Engineer: A tryptophan sits in a helix of this target, a bacterial SRPBCC domain-containing protein, at a site lined with phenylalanines and edged with charges. The binder is an 86-residue minibinder, and all mutations are on its side.

Target: MAVMVTKSTPKPPIKVQVLRRFDTSAERIFDAFLDPVQAGKFMFATPTGKMIRAHVEPRVGGAFVFIDQRPNGNAEHYGTFTELTRPRRLAFRFAVEKDAKESDLVTIDIVPRDRRCEVVLTHEMNAKFSEFKDRVAEGWTSILSGLAATILSN

Starting binder: MEKFSEKKKLPEVTDEEIAKKLYEIVEEFEKGKIMPGVGLTARKDGKKYQFIMPVNRAKLTSQEKIVYAFLQFVLENRIAEILKKQ

Structure prediction before any mutation:
Amino acid sequence: MAVMVTKSTPKPPIKVQVLRRFDTSAERIFDAFLDPVQAGKFMFATPTGKMIRAHVEPRVGGAFVFIDQRPNGNAEHYGTFTELTRPRRLAFRFAVEKDAKESDLVTIDIVPRDRRCEVVLTHEMNAKFSEFKDRVAEGWTSILSGLAATILSN
Amino acid sequence: MEKFSEKKKLPEVTDEEIAKKLYEIVEEFEKGKIMPGVGLTARKDGKKYQFIMPVNRAKLTSQEKIVYAFLQFVLENRIAEILKKQ
């Protein structure tokens, strides 16, 4: 089987999609992702952890950093924005280590629905990780639920 | 996926006891005693769960670390749900 170097040719990424409706405006959802005070409450935040760093440079090419301190150590999350089109879309290259050589594309589409909106989050990942699609989806679902709770508490 | 809390689970274990067990597994993992593999190779023996993941983190690619981070994040949220009901 190790016949073809073309087997090393990258397969198209698979897309993990999570959808959630929000009882608020698309603008408020978009802005929450870019406000470190709000985003620090839901971006990879755990109920038992403490977000010890939340940093956002809200521009294309700008970075974000979210570090959640957990019982067994810190969880670090890094991004570089590739698109910011308020209020309809933001996208970033996502990694979990500083200066990562590889990253995953995450795209957040925010579709206005009258006074509400619908978020479609798409995480593109290497096809070899297809067996983990549901875990990745579960993680983003939890993050979007945290966003909803954050918006309600404002 | 095999449900961790239900795999050959003995009767009448409290949620607090389950949470302690989950923390022990995660702690050993974080301390390098259990090192997960790409694709969570702990699939060994068929239905074996991934809570024992013997892999050296230094050998993971950047994308493998992303998957790993999601697995850990999901586990932390599940533990929190268990503890919330205490």
């Amino acid at each position: 089987m190790a016949v073809m170097v073309t087997k090393s040719t990258p397969k198209p990424p698979i897309k993990v999609q999570v959808l959630r409706r929000f009882d608020t405006s698309a603008e408020r959802i978009f802005d929450a992702f870019l406000d470190p005070v709000q985003a620090g409450k839901f971006m990879f935040a755990t109920p038992t952890g403490k977000m010890i760093r939340a940093h956002v440079e809200p521009r294309v090419g700008g970075a974000f950093v979210f570090i959640d301190q957990r019982p067994n150590g810190n969880a670090e999350h890094y991004g570089t924005f590739t698109e910011l089109t308020r209020p309809r879309r933001l996208a970033f290259r996502f990694a979990v280590e500083k200066d990562a050589k590889e990253s995953d594309l995450v795209t957040i589409d925010i579709v206005p629905r009258d006074r509400r909106c619908e978020v479609v989050l798409t995480h593109e990942m290497n096809a070899k990780f297809s067996e983990f699609k549901d875990r990745v989806a579960e993680g983003w679902t939890s993050i979007l639920s945290g966003l909803a709770a954050t918006i309600l508490s404002n | 996926m095999e449900k961790f809390s239900e795999k050959k689970k003995l009767p009448e274990v409290t949620d607090e006891e389950i949470a302690k067990k989950l923390y022990e597994i995660v702690e050993e993992f974080e301390k390098g005693k259990i090192m997960p593999g790409v694709g969570l190779t702990a699939r060994k023996d068929g239905k074996k769960y991934q809570f024992i993941m013997p892999v050296n983190r230094a050998k993971l690619t950047s994308q493998e670390k992303i998957v790993y981070a999601f697995l850990q994040f999901v586990l932390e949220n599940r533990i929190a749900e268990i503890l919330k009901k205490q």

Analyst: All structures and outcomes here are computed, so real binding may differ. The binder's second helix lies across the site, with its Phe70 against that tryptophan, Trp140. Each mutant is compared with the template, the best design so far.

Engineer: Do lysine 8 to tyrosine and alanine 69 to methionine make the binder stick better?

Analyst: No, predicted binding stays roughly where it was. Ala69 touches target Val96, and methionine also reaches Phe44, His77 and Phe94, to no net benefit. Tyr8, in the first strand, makes no steady contact.

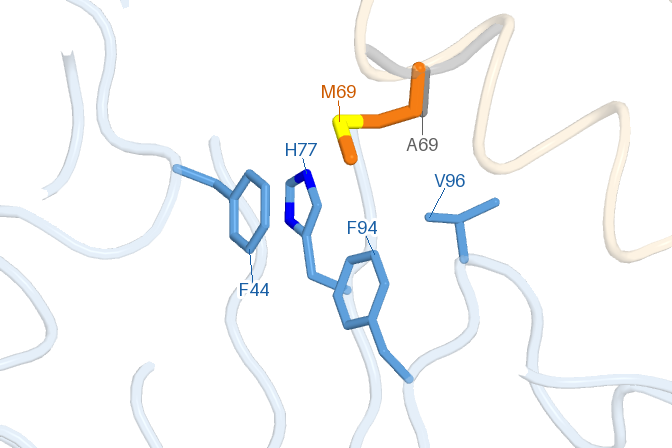
Alanine 69 to methionine by target Phe44, His77, Phe94 and Val96, with the old side chain gray, the new orange and the target blue. In every panel, a dashed line is a polar contact in that particular model; the text counts only contacts that most of the models share.

Engineer: Is the effect of glutamate 16 to proline with glutamine 72 to threonine positive, negative or null?

Analyst: Null, as modelled. Position 16, in the first helix, stays clear of the target, and Thr72 only grazes target Arg70.

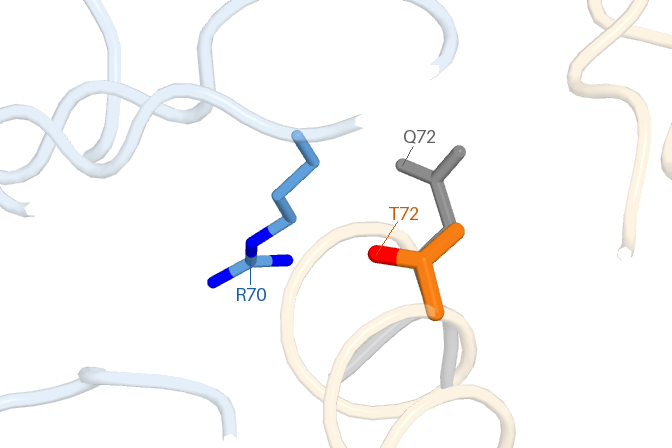
Glutamine 72 to threonine near target Arg70.

Engineer: With lysine 8 to tyrosine and glycine 32 to glutamate, is binding tighter or looser?

Analyst: Neither, by prediction. The loop's new Glu32 forms a salt bridge with target Arg135, and Tyr8 rests against target Asn72. These added contacts don't explain the unchanged result.

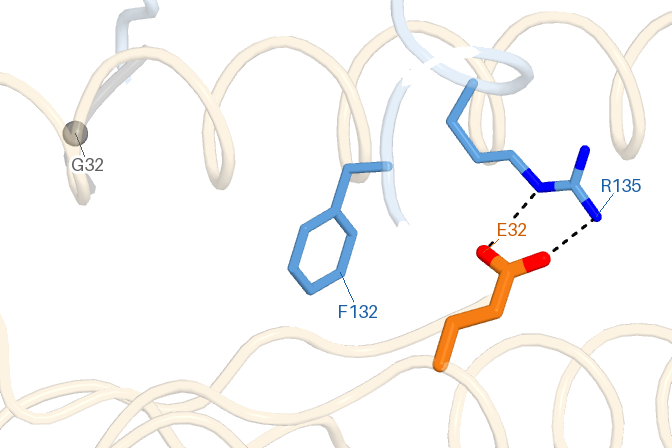
Glycine 32 to glutamate by target Phe132 and Arg135, with the old binder overlaid on the new pose.

Engineer: Should I worry about isoleucine 66 to lysine, phenylalanine 70 to tyrosine and alanine 80 to lysine?

Analyst: Yes, binding is predicted to worsen greatly, with no reliable placement. In the template, Ile66 lies against target Phe94, Ala95 and Val96, Phe70 fills a largely nonpolar pocket, and Ala80 touches target Pro47. Burying a charge or hydroxyl is probably costly.

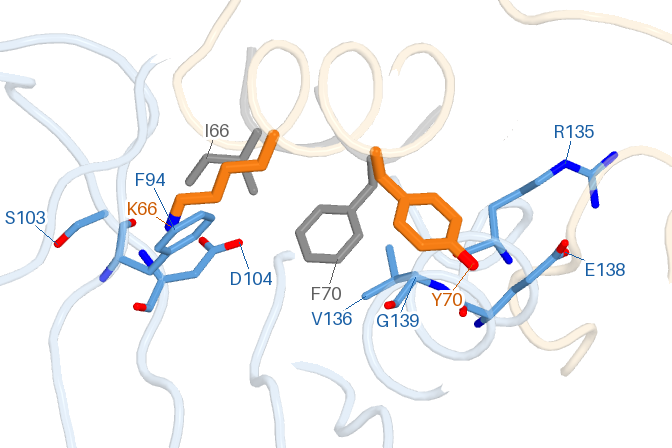
Phenylalanine 70 to tyrosine and isoleucine 66 to lysine, overlaid on the template's pose near target Phe94, Asp104 and Val136.

Engineer: Do glutamate 64 to serine, alanine 69 to valine and valine 74 to glutamine give better affinity?

Analyst: No, poorer predicted affinity. Ser64 still touches target Phe129, Val69 adds Phe44, and Gln74 hydrogen-bonds to Arg135 and Glu138, where valine only packed. Binder Ser62 loses its bond to the backbone of target Lys101, but no single cause stands out.

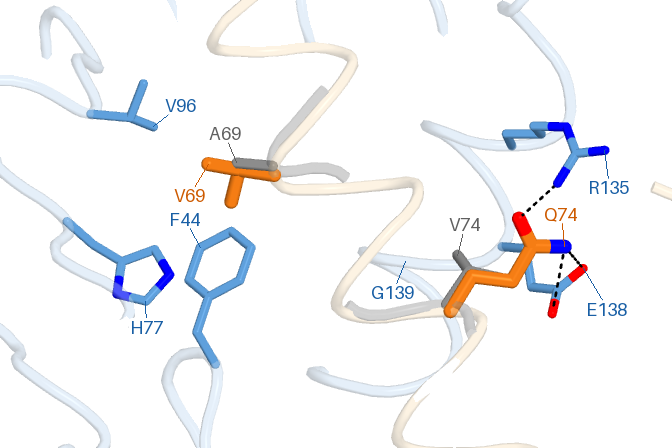
Valine 74 to glutamine and alanine 69 to valine by target Phe44, Val96, Arg135 and Glu138.

Engineer: How does the mutant with serine 62 to arginine, isoleucine 66 to valine and glutamate 76 to glutamine stack up?

Analyst: Behind, as computed. Arg62 trades serine's hydrogen bonds to target Glu97 and Lys101 for a salt bridge to Glu97. Val66 no longer reaches target Ala95, Ser103 or Asp104, while Gln76 stays peripheral. This end of the helix probably fits less snugly.

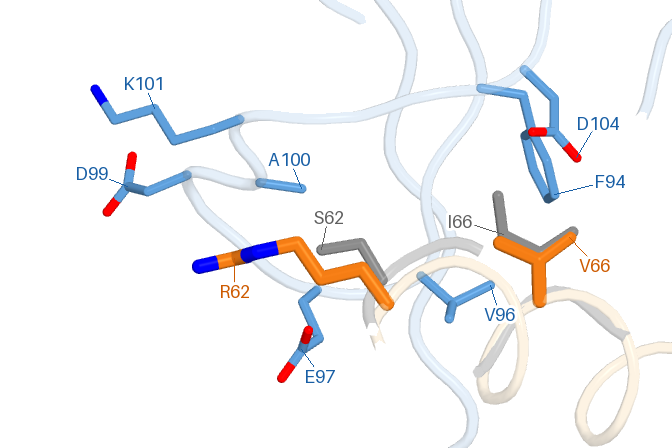
Isoleucine 66 to valine and serine 62 to arginine by target Phe94, Val96, Glu97 and Lys101.

Engineer: Do glutamate 30 to phenylalanine, glycine 39 to proline and glutamate 76 to proline improve binding?

Analyst: No, they are expected to weaken it. Phe30 touches no target residue, and Pro39 gains a backbone bond to target Asn72. Pro76 loses glutamate's faint contacts and may distort the helix, since binder Ala80 leaves target Pro47.

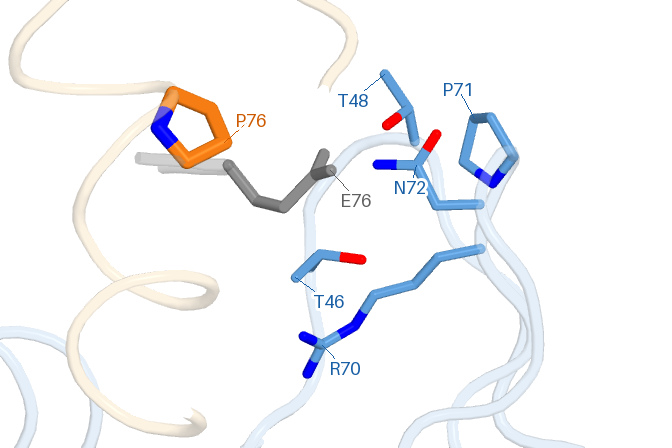
Glutamate 76 to proline near target Thr46, Thr48, Arg70 and Asn72.

Engineer: What is the effect of serine 62 to tryptophan, glutamate 64 to phenylalanine and phenylalanine 70 to lysine?

Analyst: Strongly negative in the prediction, with no trustworthy arrangement. Lysine would put a charge where Phe70 meets target Phe44, His123, Val136, Gly139 and Trp140. Trp62 also lacks serine's hydrogen-bonding hydroxyl, so blame may be shared.

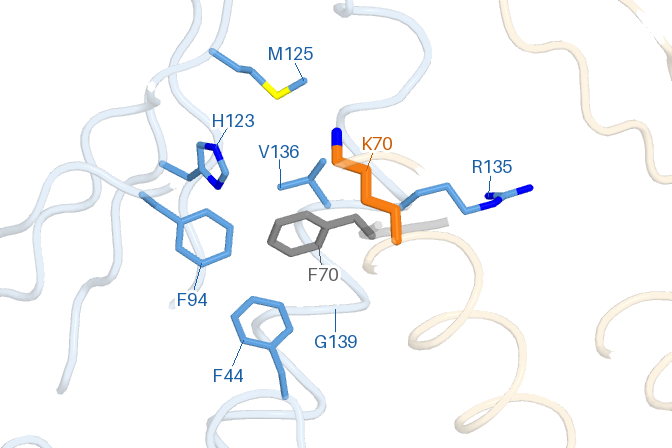
Phenylalanine 70 to lysine, overlaid on the template's pose near target Phe44, His123 and Val136.

Engineer: Is binding tighter or looser with tyrosine 23 to lysine, phenylalanine 70 to tyrosine and glutamate 76 to lysine?

Analyst: Far looser, as modelled, and the pose is uncertain. Both mutants carrying Tyr70 fare this way, suggesting the pocket dislikes a hydroxyl. But Lys76 could repel target Arg70, and losing Tyr23, outside the interface, could disturb the fold.

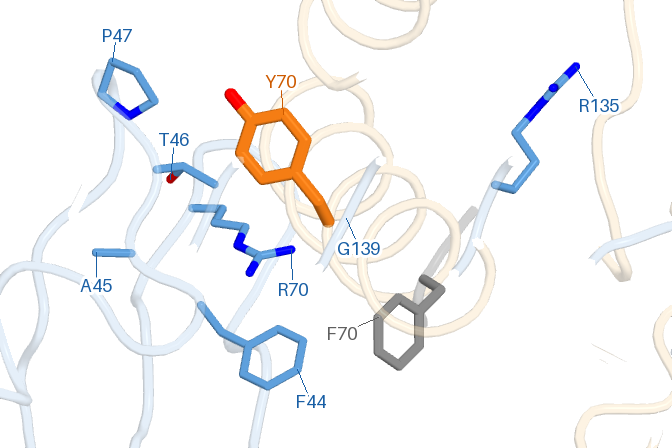
Phenylalanine 70 to tyrosine, overlaid on the template's pose near target Phe44, Arg135 and Gly139.

Engineer: Might glutamate 64 to arginine, isoleucine 66 to serine and phenylalanine 73 to asparagine wreck binding?

Analyst: Yes, predicted binding falls sharply, and no dependable complex emerges. Phe73 normally covers target Phe44, Thr46, Gly139 and Ile143. Small polar groups there and at position 66 probably leave greasy surface uncovered.

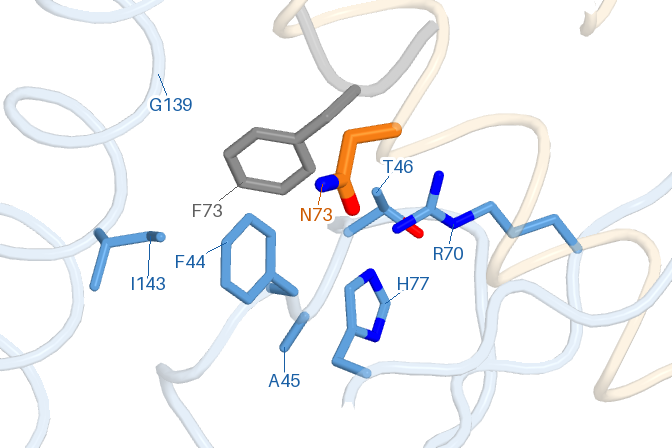
Phenylalanine 73 to asparagine, overlaid on the template's pose near target Phe44, Thr46 and Ile143.

Engineer: Do glycine 32 to glutamate and isoleucine 34 to leucine give better affinity?

Analyst: Yes, better predicted affinity, and this becomes the template. Neither loop position had a steady contact. Now Leu34 meets target Phe132, while binder Glu32 and Glu28 pair with target Arg135. Glu32 brought no gain alongside Tyr8, so leucine or the combination may matter.

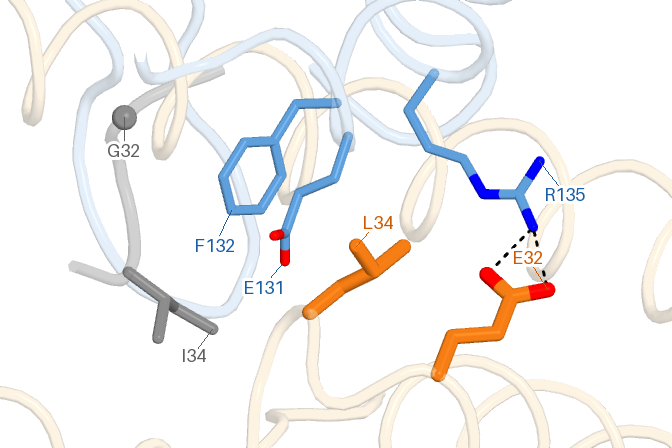
Isoleucine 34 to leucine and glycine 32 to glutamate by target Phe132 and Arg135, with the old binder overlaid on the new pose.

Engineer: How do phenylalanine 51 to aspartate and phenylalanine 70 to threonine compare with that template?

Analyst: Behind it, by prediction. Thr70 touches target Arg135 and Val136 but loses Phe44, His123, Gly139 and Trp140, apparently underfilling the pocket. Strand position 51 only skims target Asn72 either way.

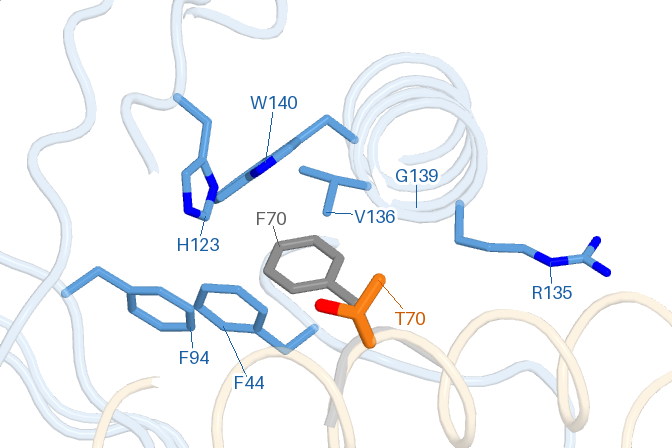
Phenylalanine 70 to threonine by target Phe44, His123, Val136 and Trp140.

Engineer: Does the binder stick better with tyrosine 49 to tryptophan, phenylalanine 70 to proline and phenylalanine 73 to tryptophan?

Analyst: No, modelled binding is worse. Pro70 keeps only target Val136. Trp73 reaches Phe94 and Trp140, seemingly without compensating, and binder Ile66 and Ala69 slip off target Val96. Trp49 stays outside the interface.

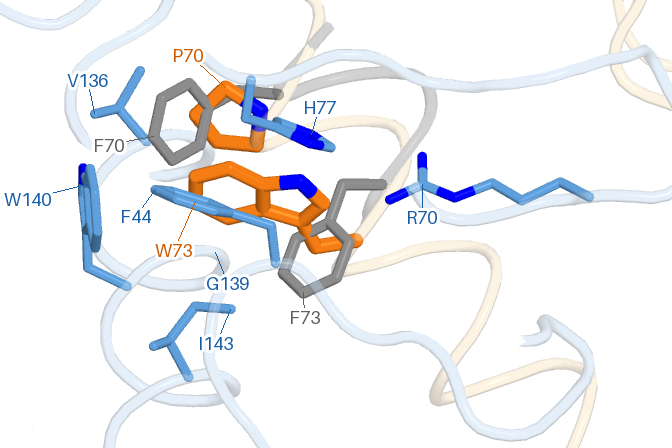
Phenylalanine 73 to tryptophan and phenylalanine 70 to proline by target Phe44, Val136, Trp140 and Ile143.

Engineer: What effect do lysine 8 to tyrosine, lysine 9 to isoleucine and glutamate 76 to leucine have?

Analyst: A positive one, as computed, so all three join the template. Glu76 lay against target Arg70, and leucine also covers Thr46, plausibly suiting its methyl group. Tyr8 brushes target Asn72 and Ile9 makes no contact, but binder Lys7 and Gln72 gain hydrogen bonds to target Asn72 and Arg70, respectively. Binder Met35 replaces Leu34 against target Phe132. The credit can't be divided.

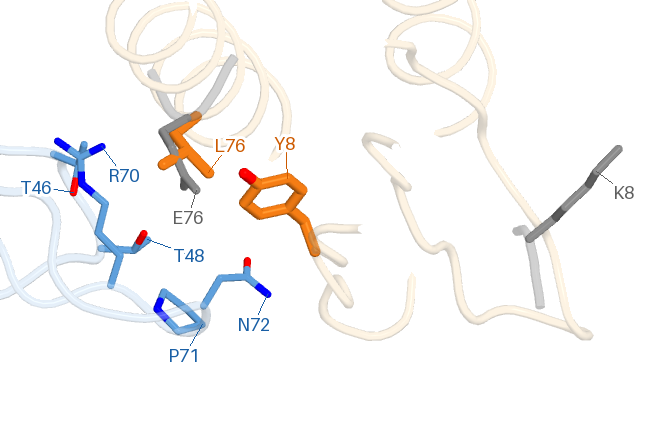
Glutamate 76 to leucine and lysine 8 to tyrosine by target Thr46, Arg70 and Asn72.

Engineer: Do leucine 76 to tryptophan and arginine 78 to alanine tighten or loosen binding?

Analyst: They are predicted to loosen it. Trp76 leaves target Thr46 for Pro71 and Asn72, and the bonds from binder Lys7 and Gln72 disappear. Ala78 escapes the like charge of target Arg135 but forfeits a salt bridge to Glu138.

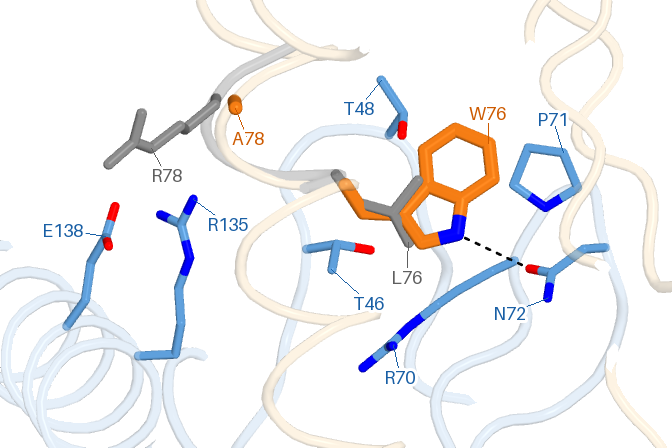
Leucine 76 to tryptophan and arginine 78 to alanine by target Thr46, Asn72, Arg135 and Glu138.

Engineer: Should glutamine 63 to lysine, isoleucine 66 to glutamine and arginine 78 to aspartate worry me?

Analyst: Yes, binding is expected to worsen. Lys63 loses a hydrogen bond to target Glu102, Gln66 retains only Val96, and Asp78 faces Glu138 with a like charge. Each could contribute.

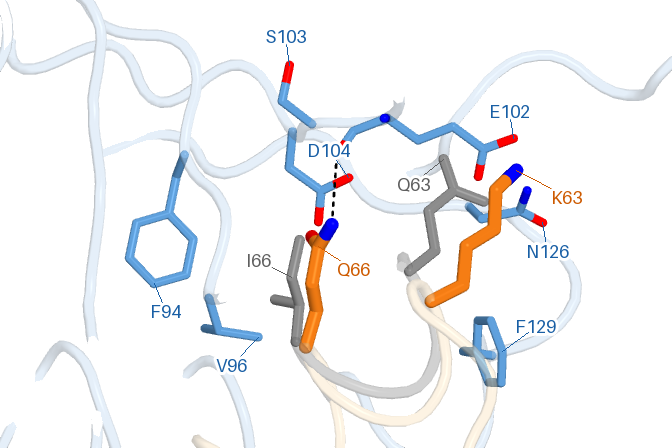
Isoleucine 66 to glutamine and glutamine 63 to lysine by target Phe94, Val96, Glu102 and Phe129.

Engineer: Is affinity better with methionine 35 to proline, alanine 69 to methionine and leucine 71 to isoleucine?

Analyst: No, predicted affinity is about equal. Pro35 keeps contact with target Phe132, and Ile71 adds Phe132 to its contact with Arg135. Met69 again reaches target Phe44, His77 and Phe94 without net gain.

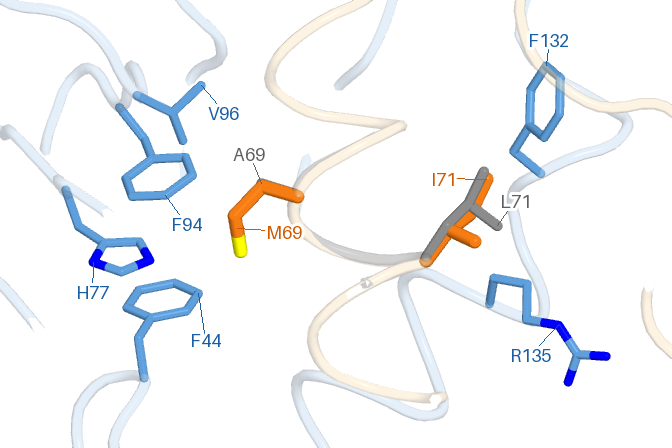
Alanine 69 to methionine and leucine 71 to isoleucine by target Phe44, Phe94, Phe132 and Arg135.

Engineer: Where do glutamate 32 to asparagine, leucine 34 to lysine and leucine 76 to glutamate put the binder?

Analyst: Behind the template, as modelled. Asn32 loses the salt bridge to target Arg135, though Lys34 lies against Glu131 and Phe132. Glu76 keeps target Thr46 but loses Arg70, as does binder Gln72. Weaker hold on both arginines may explain it.

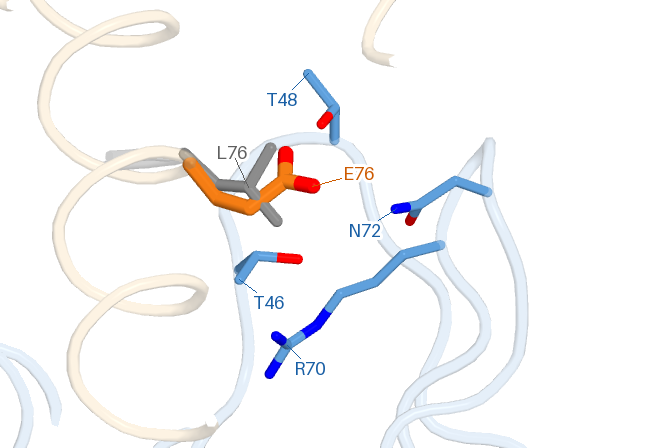
Leucine 76 to glutamate by target Thr46 and Arg70.

Engineer: Which design is best overall, and what does this target want?

Analyst: The template carrying Tyr8, Ile9, Glu32, Leu34 and Leu76, which is predicted to bind far better than the start.

Final binder: MEKFSEKYILPEVTDEEIAKKLYEIVEEFEKEKLMPGVGLTARKDGKKYQFIMPVNRAKLTSQEKIVYAFLQFVLLNRIAEILKKQ

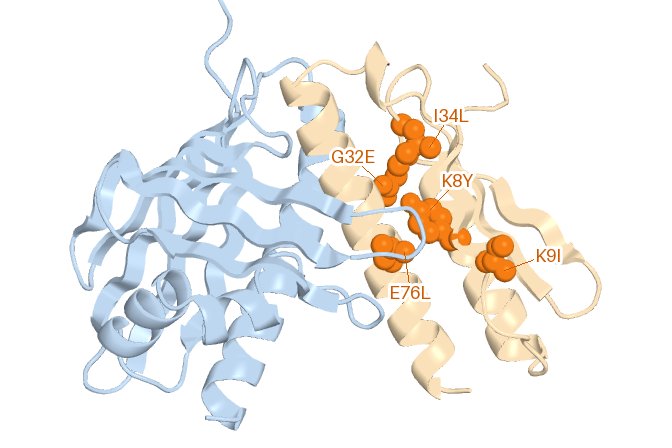
The final complex, with the target pale blue, the binder pale orange and the mutated side chains as orange spheres.

Analyst: The predictions favor a nonpolar face on the binder's second helix: Ile66 against target Phe94 and Val96, Phe70 in the Trp140 pocket, and Phe73 over Phe44 and Ile143. Around it they favor a small hydrogen-bonding Ser62, Arg78 opposite target Glu138, leucine at 76, and a loop offering acid to target Arg135 and nonpolar contact to Phe132. These preferences are inferred from mutations made in groups. Extra bulk at 69 brings no apparent benefit. The things to avoid are polar, charged or smaller residues at 66, 70 and 73, even tyrosine at 70, proline within that helix, and acid facing target Glu138.